Engineer: The target is the hypervirulence associated protein TUDOR domain-containing protein from Saccharomonospora, possibly just one domain of it. How does the starting nanobody sit on it?

Target sequence: MAEFKKGDRVRWEAGNQSSVGTVEEKITSDTEAGGRTVKASKEHPQYLVRSEKTGKTAVHHPDKLHRVD

Starting nanobody: EVQLVESGGGLVQPGGSLRLSCVGSGRFFGINAMGWYRQAPGQEPEFLARIFDDGITSYADSVKGRFTISRDLAKSTVYLQMDYLKPEDTAVYYCNANYRYSSDQAWGQGTQVTVSS

The two are predicted to dock like this:
Amino acid sequence: MAEFKKGDRVRWEAGNQSSVGTVEEKITSDTEAGGRTVKASKEHPQYLVRSEKTGKTAVHHPDKLHRVD
Amino acid sequence: EVQLVESGGGLVQPGGSLRLSCVGSGRFFGINAMGWYRQAPGQEPEFLARIFDDGITSYADSVKGRFTISRDLAKSTVYLQMDYLKPEDTAVYYCNANYRYSSDQAWGQGTQVTVSS
Repeated sequence: MAEFKKGDRVRWEAGNQSSVGTVEEKITSDTEAGGRTVKASKEHPQYLVRSEKTGKTAVHHPDKLHRVD
Repeated sequence: EVQLVESGGGLVQPGGSLRLSCVGSGRFFGINAMGWYRQAPGQEPEFLARIFDDGITSYADSVKGRFTISRDLAKSTVYLQMDYLKPEDTAVYYCNANYRYSSDQAWGQGTQVTVSS
């Protein structure tokens, strides 16, 4: 099970494009983020990320993120 | 809103060092990170480094080990220390600020860095 922290550089797929960005927050409880209600827990966290290229934010499950060092 | 002004650019020989400054003024409410990008003519902007409000930093691989981001909160200033400069580092360097839970960003006007013999 992949785990990330604030400041990690990560890659994810958006449509047919790859995005690179930074983890801004580990979300461990239900919250409003990325323009939607996000369901999360300590056991099933999600991650707020920000694209380096566009500055846009998104929330993803850890299985959609890949660390870029 | 926040206003960002970069300074410290100039002409430097390969292998040299420069320290860029980004002074912020205005309202800082909601800013969660400040960072540096650069853009050479004909190229897309390149992310370099970011520092979050809690002090956590992130770096692009291309500059890791050569560039260091830091801040002085009392002066509302973020710095980019650039060491071992190469001709390939020649660009306009921009400071930016990201707002928490928002895609909004603030940008400075940039400072020119030229690395040449």

Analyst: Mostly against the target's strands. Its CDR2 loop covers target Lys6, Gly7, Thr22 and Glu24, while CDR3 reaches Glu25, Leu48, Arg50, Lys56 and Thr57. CDR1 contacts Glu24, and the framework meets Glu52 and Lys53. Numbering is sequential along each chain, and every replacement is in the binder. All structures and outcomes here come from computed models of the interface, not from measurements.

Engineer: The first variant has Asn32His, Phe52Asn, Asp54Glu and Asn98Leu. Asn32 hydrogen-bonds to target Glu24, and Phe52 rests on Lys6, Thr22 and Glu24. Asp54 forms a salt bridge with Lys6, and Asn98 lies against target Arg50.

Analyst: It ranks far lower, with no reliable pose. Losing the aromatic ring may matter, but the replacements can't be judged separately.

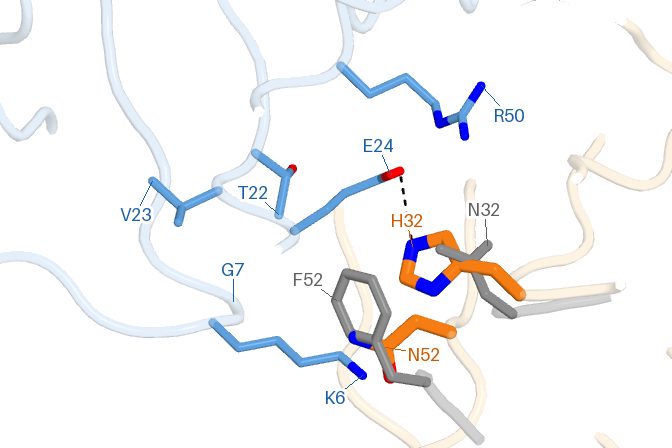
Phe52Asn and Asn32His near target Lys6, Thr22 and Glu24, with old side chains gray, new ones orange and target residues blue. Only one of the repeated predictions is pictured each time, with dashes for its possible hydrogen bonds; a bond that most other predictions lack is treated as absent in the text.

Engineer: What about Ser102Asn alone? The serine's backbone bonds to target Arg50.

Analyst: It is far inferior by the score, and the placement becomes uncertain. Asparagine could make the same backbone bond, so contacts don't explain this. Perhaps serine supports the loop's shape.

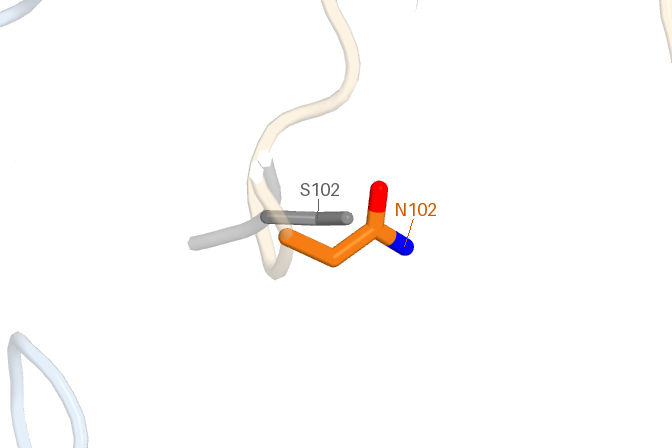
Ser102Asn overlaid on the earlier pose, with no target residue close enough to draw.

Engineer: Take Asp54Leu, Ser58Asn, Tyr59Asn and Ser102Gly. Asp54 pairs with target Lys6, Ser58 bonds to Gly7's backbone, Tyr59 grazes Arg9, and Ser102 bonds to Arg50.

Analyst: This ranks much lower and yields no dependable complex. Leucine cannot keep the salt bridge, and glycine may loosen CDR3.

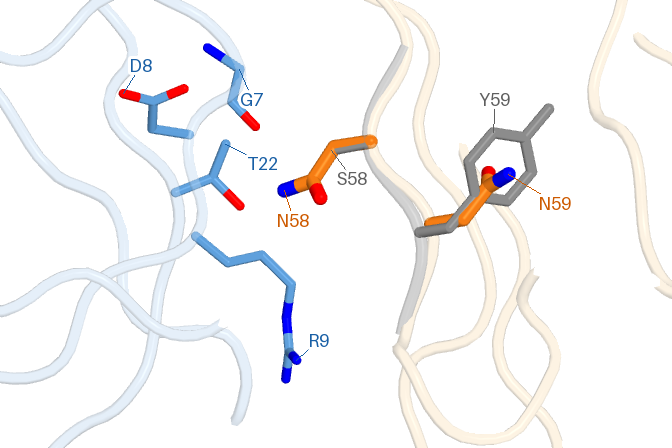
Ser58Asn and Tyr59Asn overlaid on the earlier pose, near target Gly7, Arg9 and Thr22.

Engineer: And Ser58Pro, Asn98Phe, Tyr99Arg and Tyr101His? Ser58 meets target Gly7, while Asn98 and Tyr99's backbone meet Arg50. Tyr101 bonds to Glu25 and leans on Leu48.

Analyst: The ranking falls steeply, and no clear pose emerges. Proline could distort CDR2, and the new arginine could repel target Arg50.

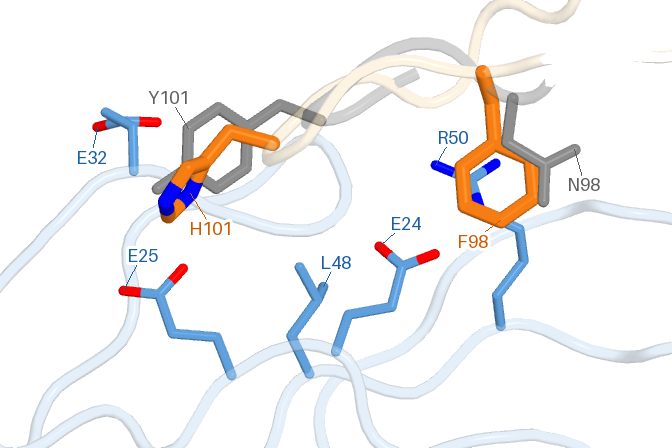
Tyr101His and Asn98Phe near target Glu25, Leu48 and Arg50.

Engineer: Consider Asn32Leu, Asp54Asn, Ser58Thr and Ser102Gly, at the contacts with target Glu24, Lys6, Gly7 and Arg50, respectively.

Analyst: By the score it is greatly inferior, without a trustworthy pose. Removing both a hydrogen-bonding side chain and a charge may contribute.

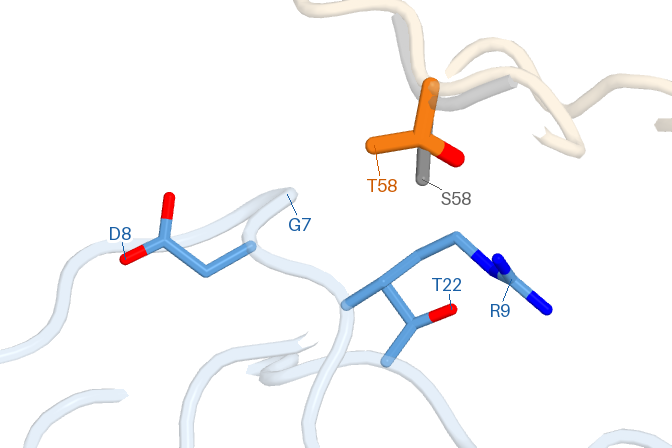
Ser58Thr overlaid on the earlier pose, near target Gly7, Arg9 and Thr22.

Engineer: How about Ser58Ile, Tyr59Trp, Tyr101Phe and Ser103Tyr? The first three positions touch target Gly7, Arg9, and Glu25 with Leu48. Ser103 sits against Lys56 and bonds to Thr57's backbone.

Analyst: It ranks far below the incumbent, still the starting design, and its position is unresolved. Bulky groups replacing small serines could crowd the interface.

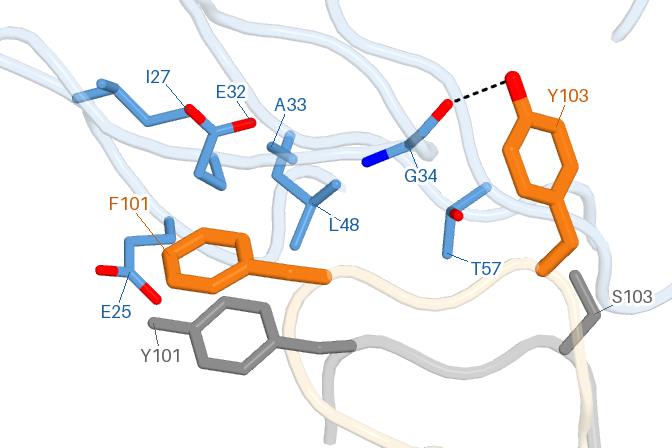
Ser103Tyr and Tyr101Phe near target Glu25, Leu48 and Thr57.

Engineer: Now Asn32Gln, Ser58Arg, Tyr101Arg and Ser103Tyr, where the old residues bond to target Glu24, Gly7, Glu25 and Thr57, respectively.

Analyst: It ranks much lower, with no convincing arrangement. The new residues can all hydrogen-bond, but their reach may not suit these partners.

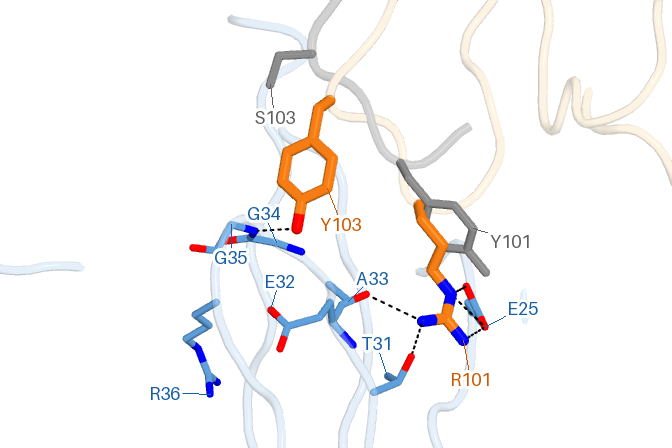
Tyr101Arg and Ser103Tyr near target Glu25, Thr31 and Ala33.

Engineer: What does Ile56Val do? The isoleucine rests against target Lys6.

Analyst: The ranking is essentially unchanged, so the incumbent stays. Valine only brushes Lys6 and Gly7, suggesting that close packing here contributes little.

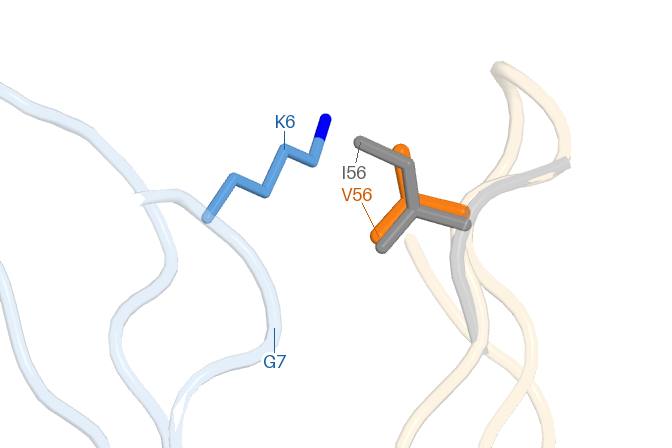
Ile56Val beside target Lys6 and Gly7.

Engineer: And Ser103Thr, at the contact with target Lys56 and Thr57?

Analyst: It ties with the incumbent and isn't kept. Threonine retains the Lys56 contact but loses the Thr57 bond. Binder Phe47 gains packing on target Arg9 while binder Asp54 loses its packing on Lys6, so the changes may offset each other.

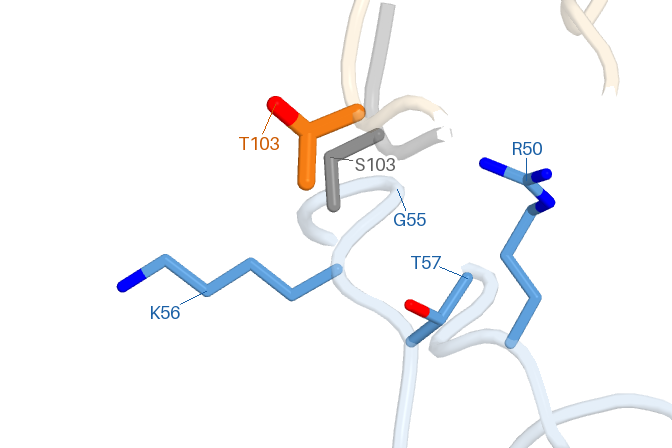
Ser103Thr beside target Lys56 and Thr57.

Engineer: Next come Ala33Ile, Arg50Phe, Phe52Trp and Asn98Gly. Ala33 has no steady contact, and the binder's Arg50 bonds to target Thr22. Phe52 covers Lys6, Thr22 and Glu24, and Asn98 meets the target's Arg50.

Analyst: This ranks far higher and becomes the incumbent. The pose shifts, with binder Ile33 and Phe50 against target Arg50, and Phe50 also on Glu52. Trp52 covers the same patch as its predecessor, while Gly98 hardly touches the target. Binder Ser58 switches from Gly7 to Thr22, and Ser102 loses its Arg50 bond.

Nonpolar groups can pack along an arginine side chain, and removing the binder's positive charge may make that approach easier. No replacement can take the credit alone.

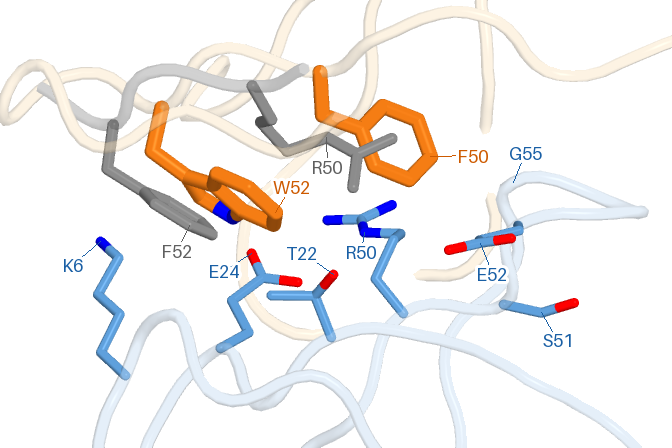
Phe52Trp and Arg50Phe near target Lys6, Thr22, Glu24, Arg50 and Glu52.

Engineer: What about Phe28Thr? That CDR1 residue has no steady target contact.

Analyst: It is superior by the score and is carried forward. Threonine makes no steady contact either, and binder Phe50 loses its packing on target Glu52. The contacts don't account for the gain.

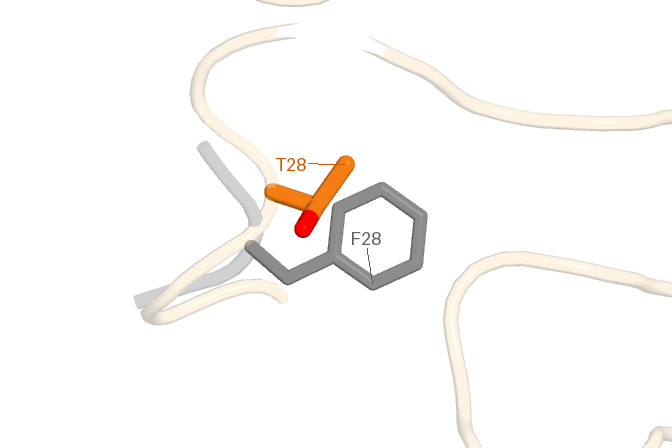
Phe28Thr, with no target residue close enough to draw.

Engineer: Take Ser58Thr, Tyr101Arg, Ser103Leu and Gln105Ala. What do those positions touch now?

Analyst: Ser58 bonds to target Thr22. Tyr101 bonds to Glu25 and Gly34's backbone, and packs among Glu25, Thr31, Ala33 and Leu48. Ser103 holds Lys56 and Thr57, while Gln105 bonds to Thr54's backbone and rests on Gly55.

The variant ranks far lower. Arg101 gains a salt bridge to Glu25 but loses Leu48 and Gly34, and the bonds from positions 58, 103 and 105 disappear. The new charge pair apparently can't compensate.

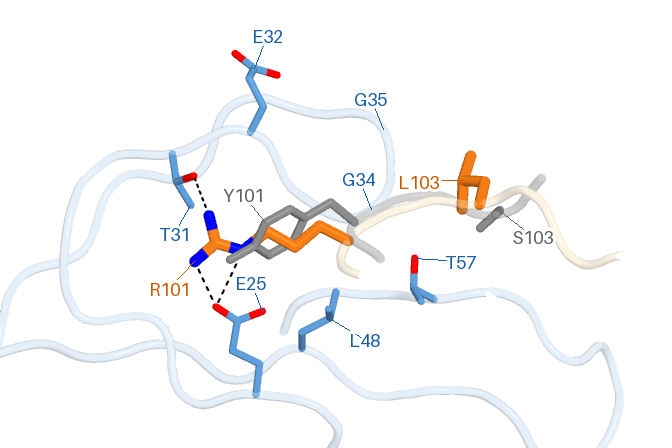
Tyr101Arg and Ser103Leu near target Glu25, Thr31, Gly34, Leu48 and Thr57.

Engineer: And Gly30Arg, Asp53Asn, Ile56Val and Ser58Thr? Gly30 and Asp53 have no steady contacts in this pose. Ile56 rests on target Lys6, and Ser58 bonds to Thr22.

Analyst: This one ranks higher and takes over as incumbent. Arg30 and Asn53 make no steady contacts, Val56 keeps Lys6, and Thr58 only skims Thr22. Nothing there explains the improvement, though a more positive binder might suit the acidic patch at target Glu24 and Glu25.

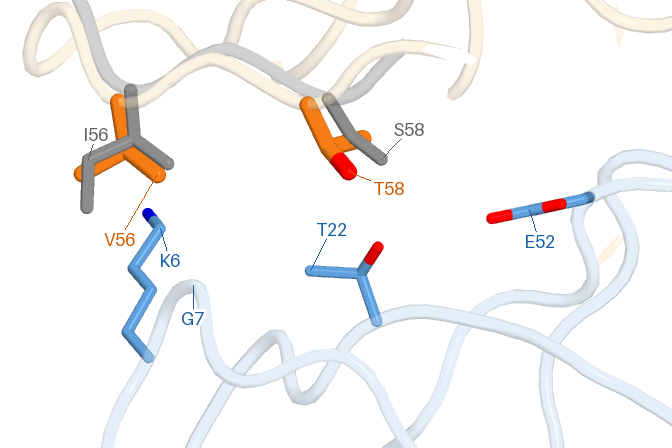
Ile56Val and Ser58Thr near target Lys6, Gly7 and Thr22.

Engineer: How does Arg100Leu fare? The arginine now forms a salt bridge with target Glu25.

Analyst: It is inferior by the score. Leucine makes only glancing contact with Glu24 and Glu25, so the lost charge pairing is the likely cost.

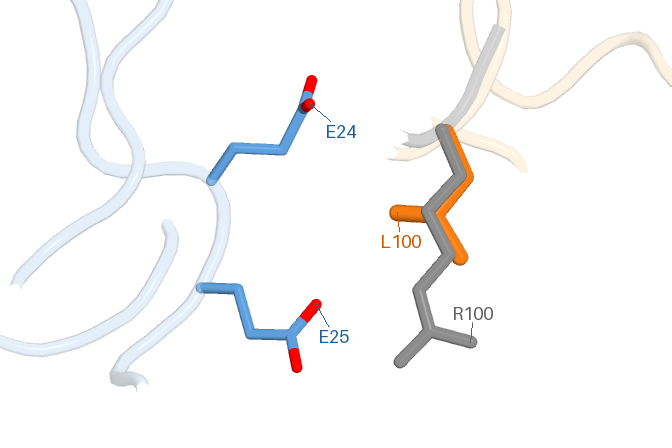
Arg100Leu beside target Glu24 and Glu25.

Engineer: And Tyr101Ala? The tyrosine engages target Glu25, Thr31, Ala33, Gly34 and Leu48.

Analyst: It ranks far lower. Alanine is left with a backbone bond to Glu25, and the pose shifts. Binder Asn32 loses target Glu24, and binder Ile33 moves from Arg50 to Glu24. The tyrosine probably anchors the whole arrangement.

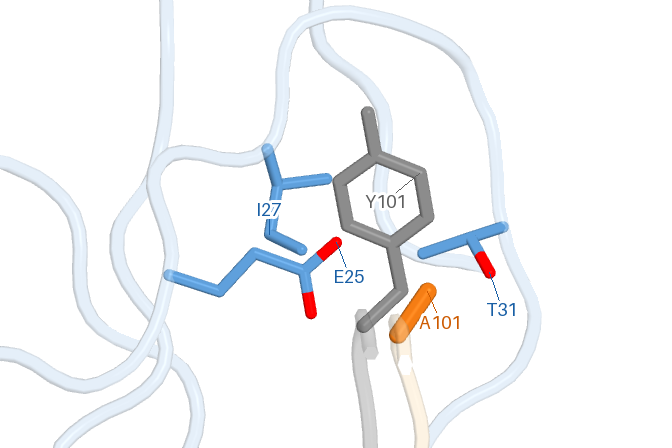
Tyr101Ala near target Glu25, Ile27 and Thr31, with the old binder overlaid on the new pose.

Engineer: Consider Asn32His, Tyr99Val, Ser102Thr and Ser103Glu. Asn32 bonds to target Glu24, and Tyr99's backbone to Arg50. Ser102 lightly touches Arg50 and Thr57, while Ser103 holds Lys56 and Thr57.

Analyst: The score puts it far below the incumbent. Val99 keeps the backbone bond and Thr102 gains one to Thr57. However, His32 and Glu103 merely pack on Glu24 and Lys56, respectively. Their lost hydrogen bonds may explain part of the drop.

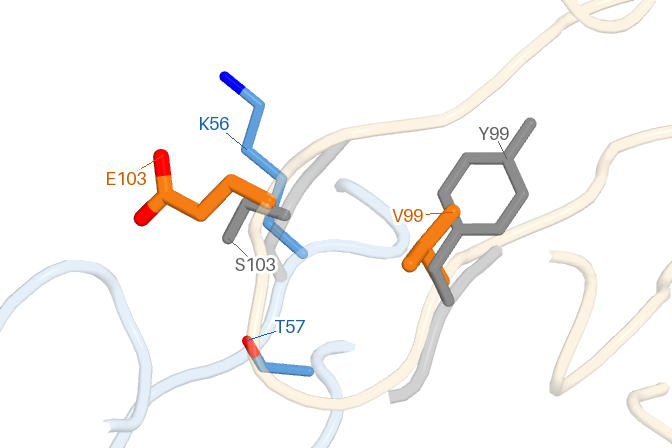
Ser103Glu and Tyr99Val, shown with target Lys56 and Thr57.

Engineer: What of Asn32Gly, Tyr99Gln, Tyr101Pro and Ser103Asn? The old residues bond to target Glu24, Arg50, Glu25 and Thr57, respectively.

Analyst: It is much inferior by the score, and no credible pose remains. Proline removes the aromatic ring and constrains the backbone, a plausible contributor.

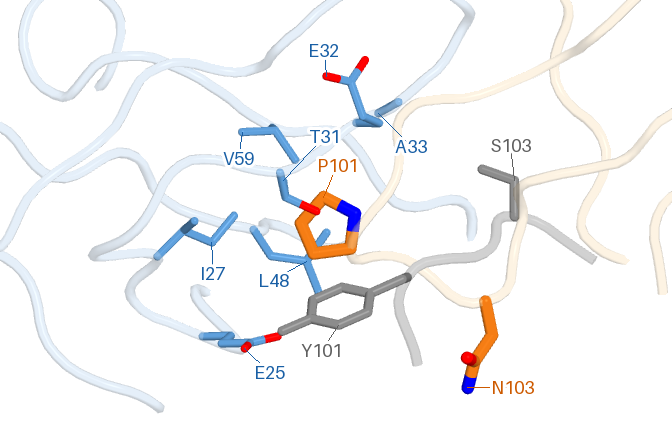
Tyr101Pro and Ser103Asn near target Glu25, Thr31, Ala33 and Leu48.

Engineer: Now Val56Ser, Tyr101Arg, Ser103Leu and Gln105Thr. Val56 touches target Lys6, and Tyr101 fills the site between Glu25 and Leu48. Ser103 holds Lys56 and Thr57, and Gln105 meets Thr54 and Gly55.

Analyst: It ranks lower, and the pose moves. Ser56 scarcely reaches Lys6, Arg101 bonds to target Glu25 and Ser29, and Thr105 bonds to Arg50. Leu103 packs around Ala33, Gly34 and Leu48, perhaps partly standing in for the tyrosine.

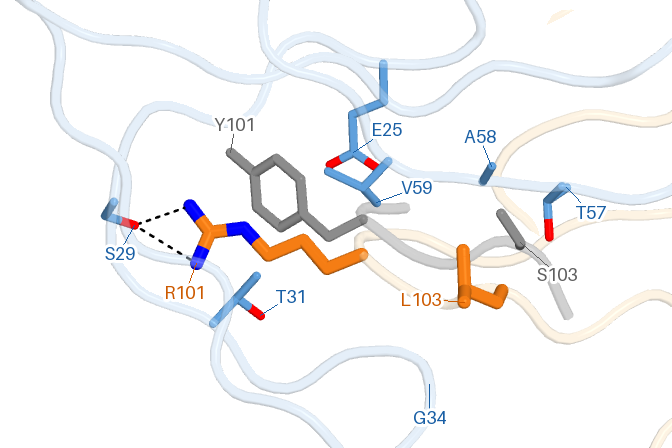
Tyr101Arg and Ser103Leu near target Glu25, Ser29, Gly34 and Thr57, with the old binder overlaid on the new pose.

Engineer: What about Gln105Thr alone, where glutamine bonds to target Thr54's backbone and rests on Gly55?

Analyst: This ranks below the incumbent. Threonine packs on Lys56 instead, and binder Ser103 loses Lys56 and Thr57, although Ser102 gains a Thr57 bond. The shorter side chain probably can't reach Thr54.

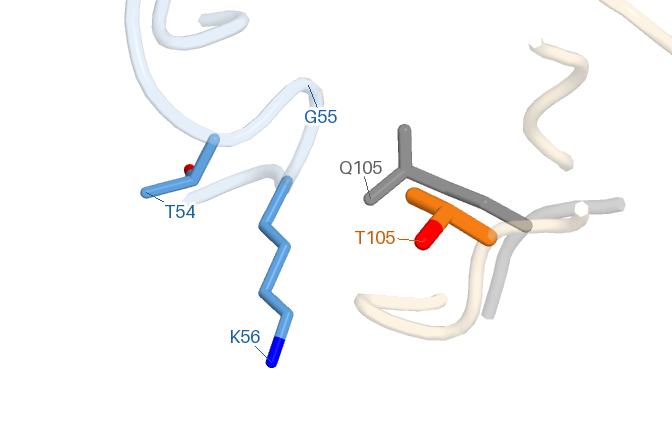
Gln105Thr beside target Thr54, Gly55 and Lys56.

Engineer: Which design comes out best overall?

Analyst: The one combining Phe28Thr, Gly30Arg, Ala33Ile, Arg50Phe, Phe52Trp, Asp53Asn, Ile56Val, Ser58Thr and Asn98Gly. It ranks far higher than the start, and its interface is predicted with confidence.

Final nanobody: EVQLVESGGGLVQPGGSLRLSCVGSGRTFRINIMGWYRQAPGQEPEFLAFIWNDGVTTYADSVKGRFTISRDLAKSTVYLQMDYLKPEDTAVYYCNAGYRYSSDQAWGQGTQVTVSS

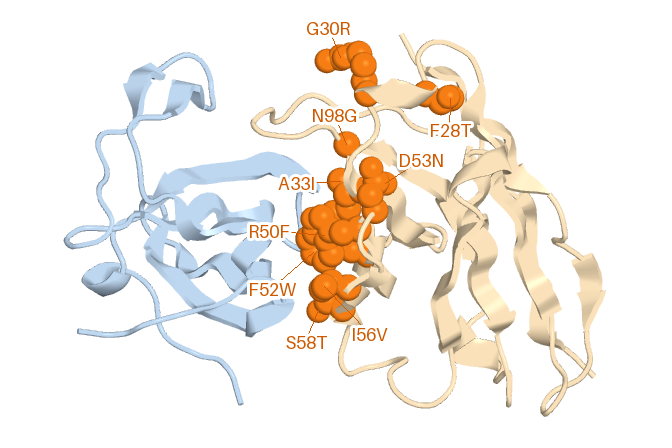
The final complex, with the target pale blue, the binder pale orange and side chains that differ from the start as orange spheres.

Engineer: So what does this target want from a binder?

Analyst: The predictions favor tyrosine at binder position 101, between target Glu25 and Leu48, a positive charge at 100 for Glu25, and glutamine at 105 to reach Thr54. Single replacements support each choice.

With evidence only from combined replacements, they favor nonpolar Ile33 and Phe50 against target Arg50, Gly98 nearby, and a broad aromatic at 52 over Lys6, Thr22 and Glu24. The best model also keeps Asn32 bonded to target Glu24, Asp54 paired with Lys6, and Ser103 bonded to Thr57. Its framework Glu44 and Asp61 pair with target Lys53 and Arg9.

Isoleucine or valine suits position 56, and threonine at 103 is tolerated in the starting design. The predictions argue against removing the ring at 101, the charge at 100 or the reach at 105, and they urge caution in replacing Ser102.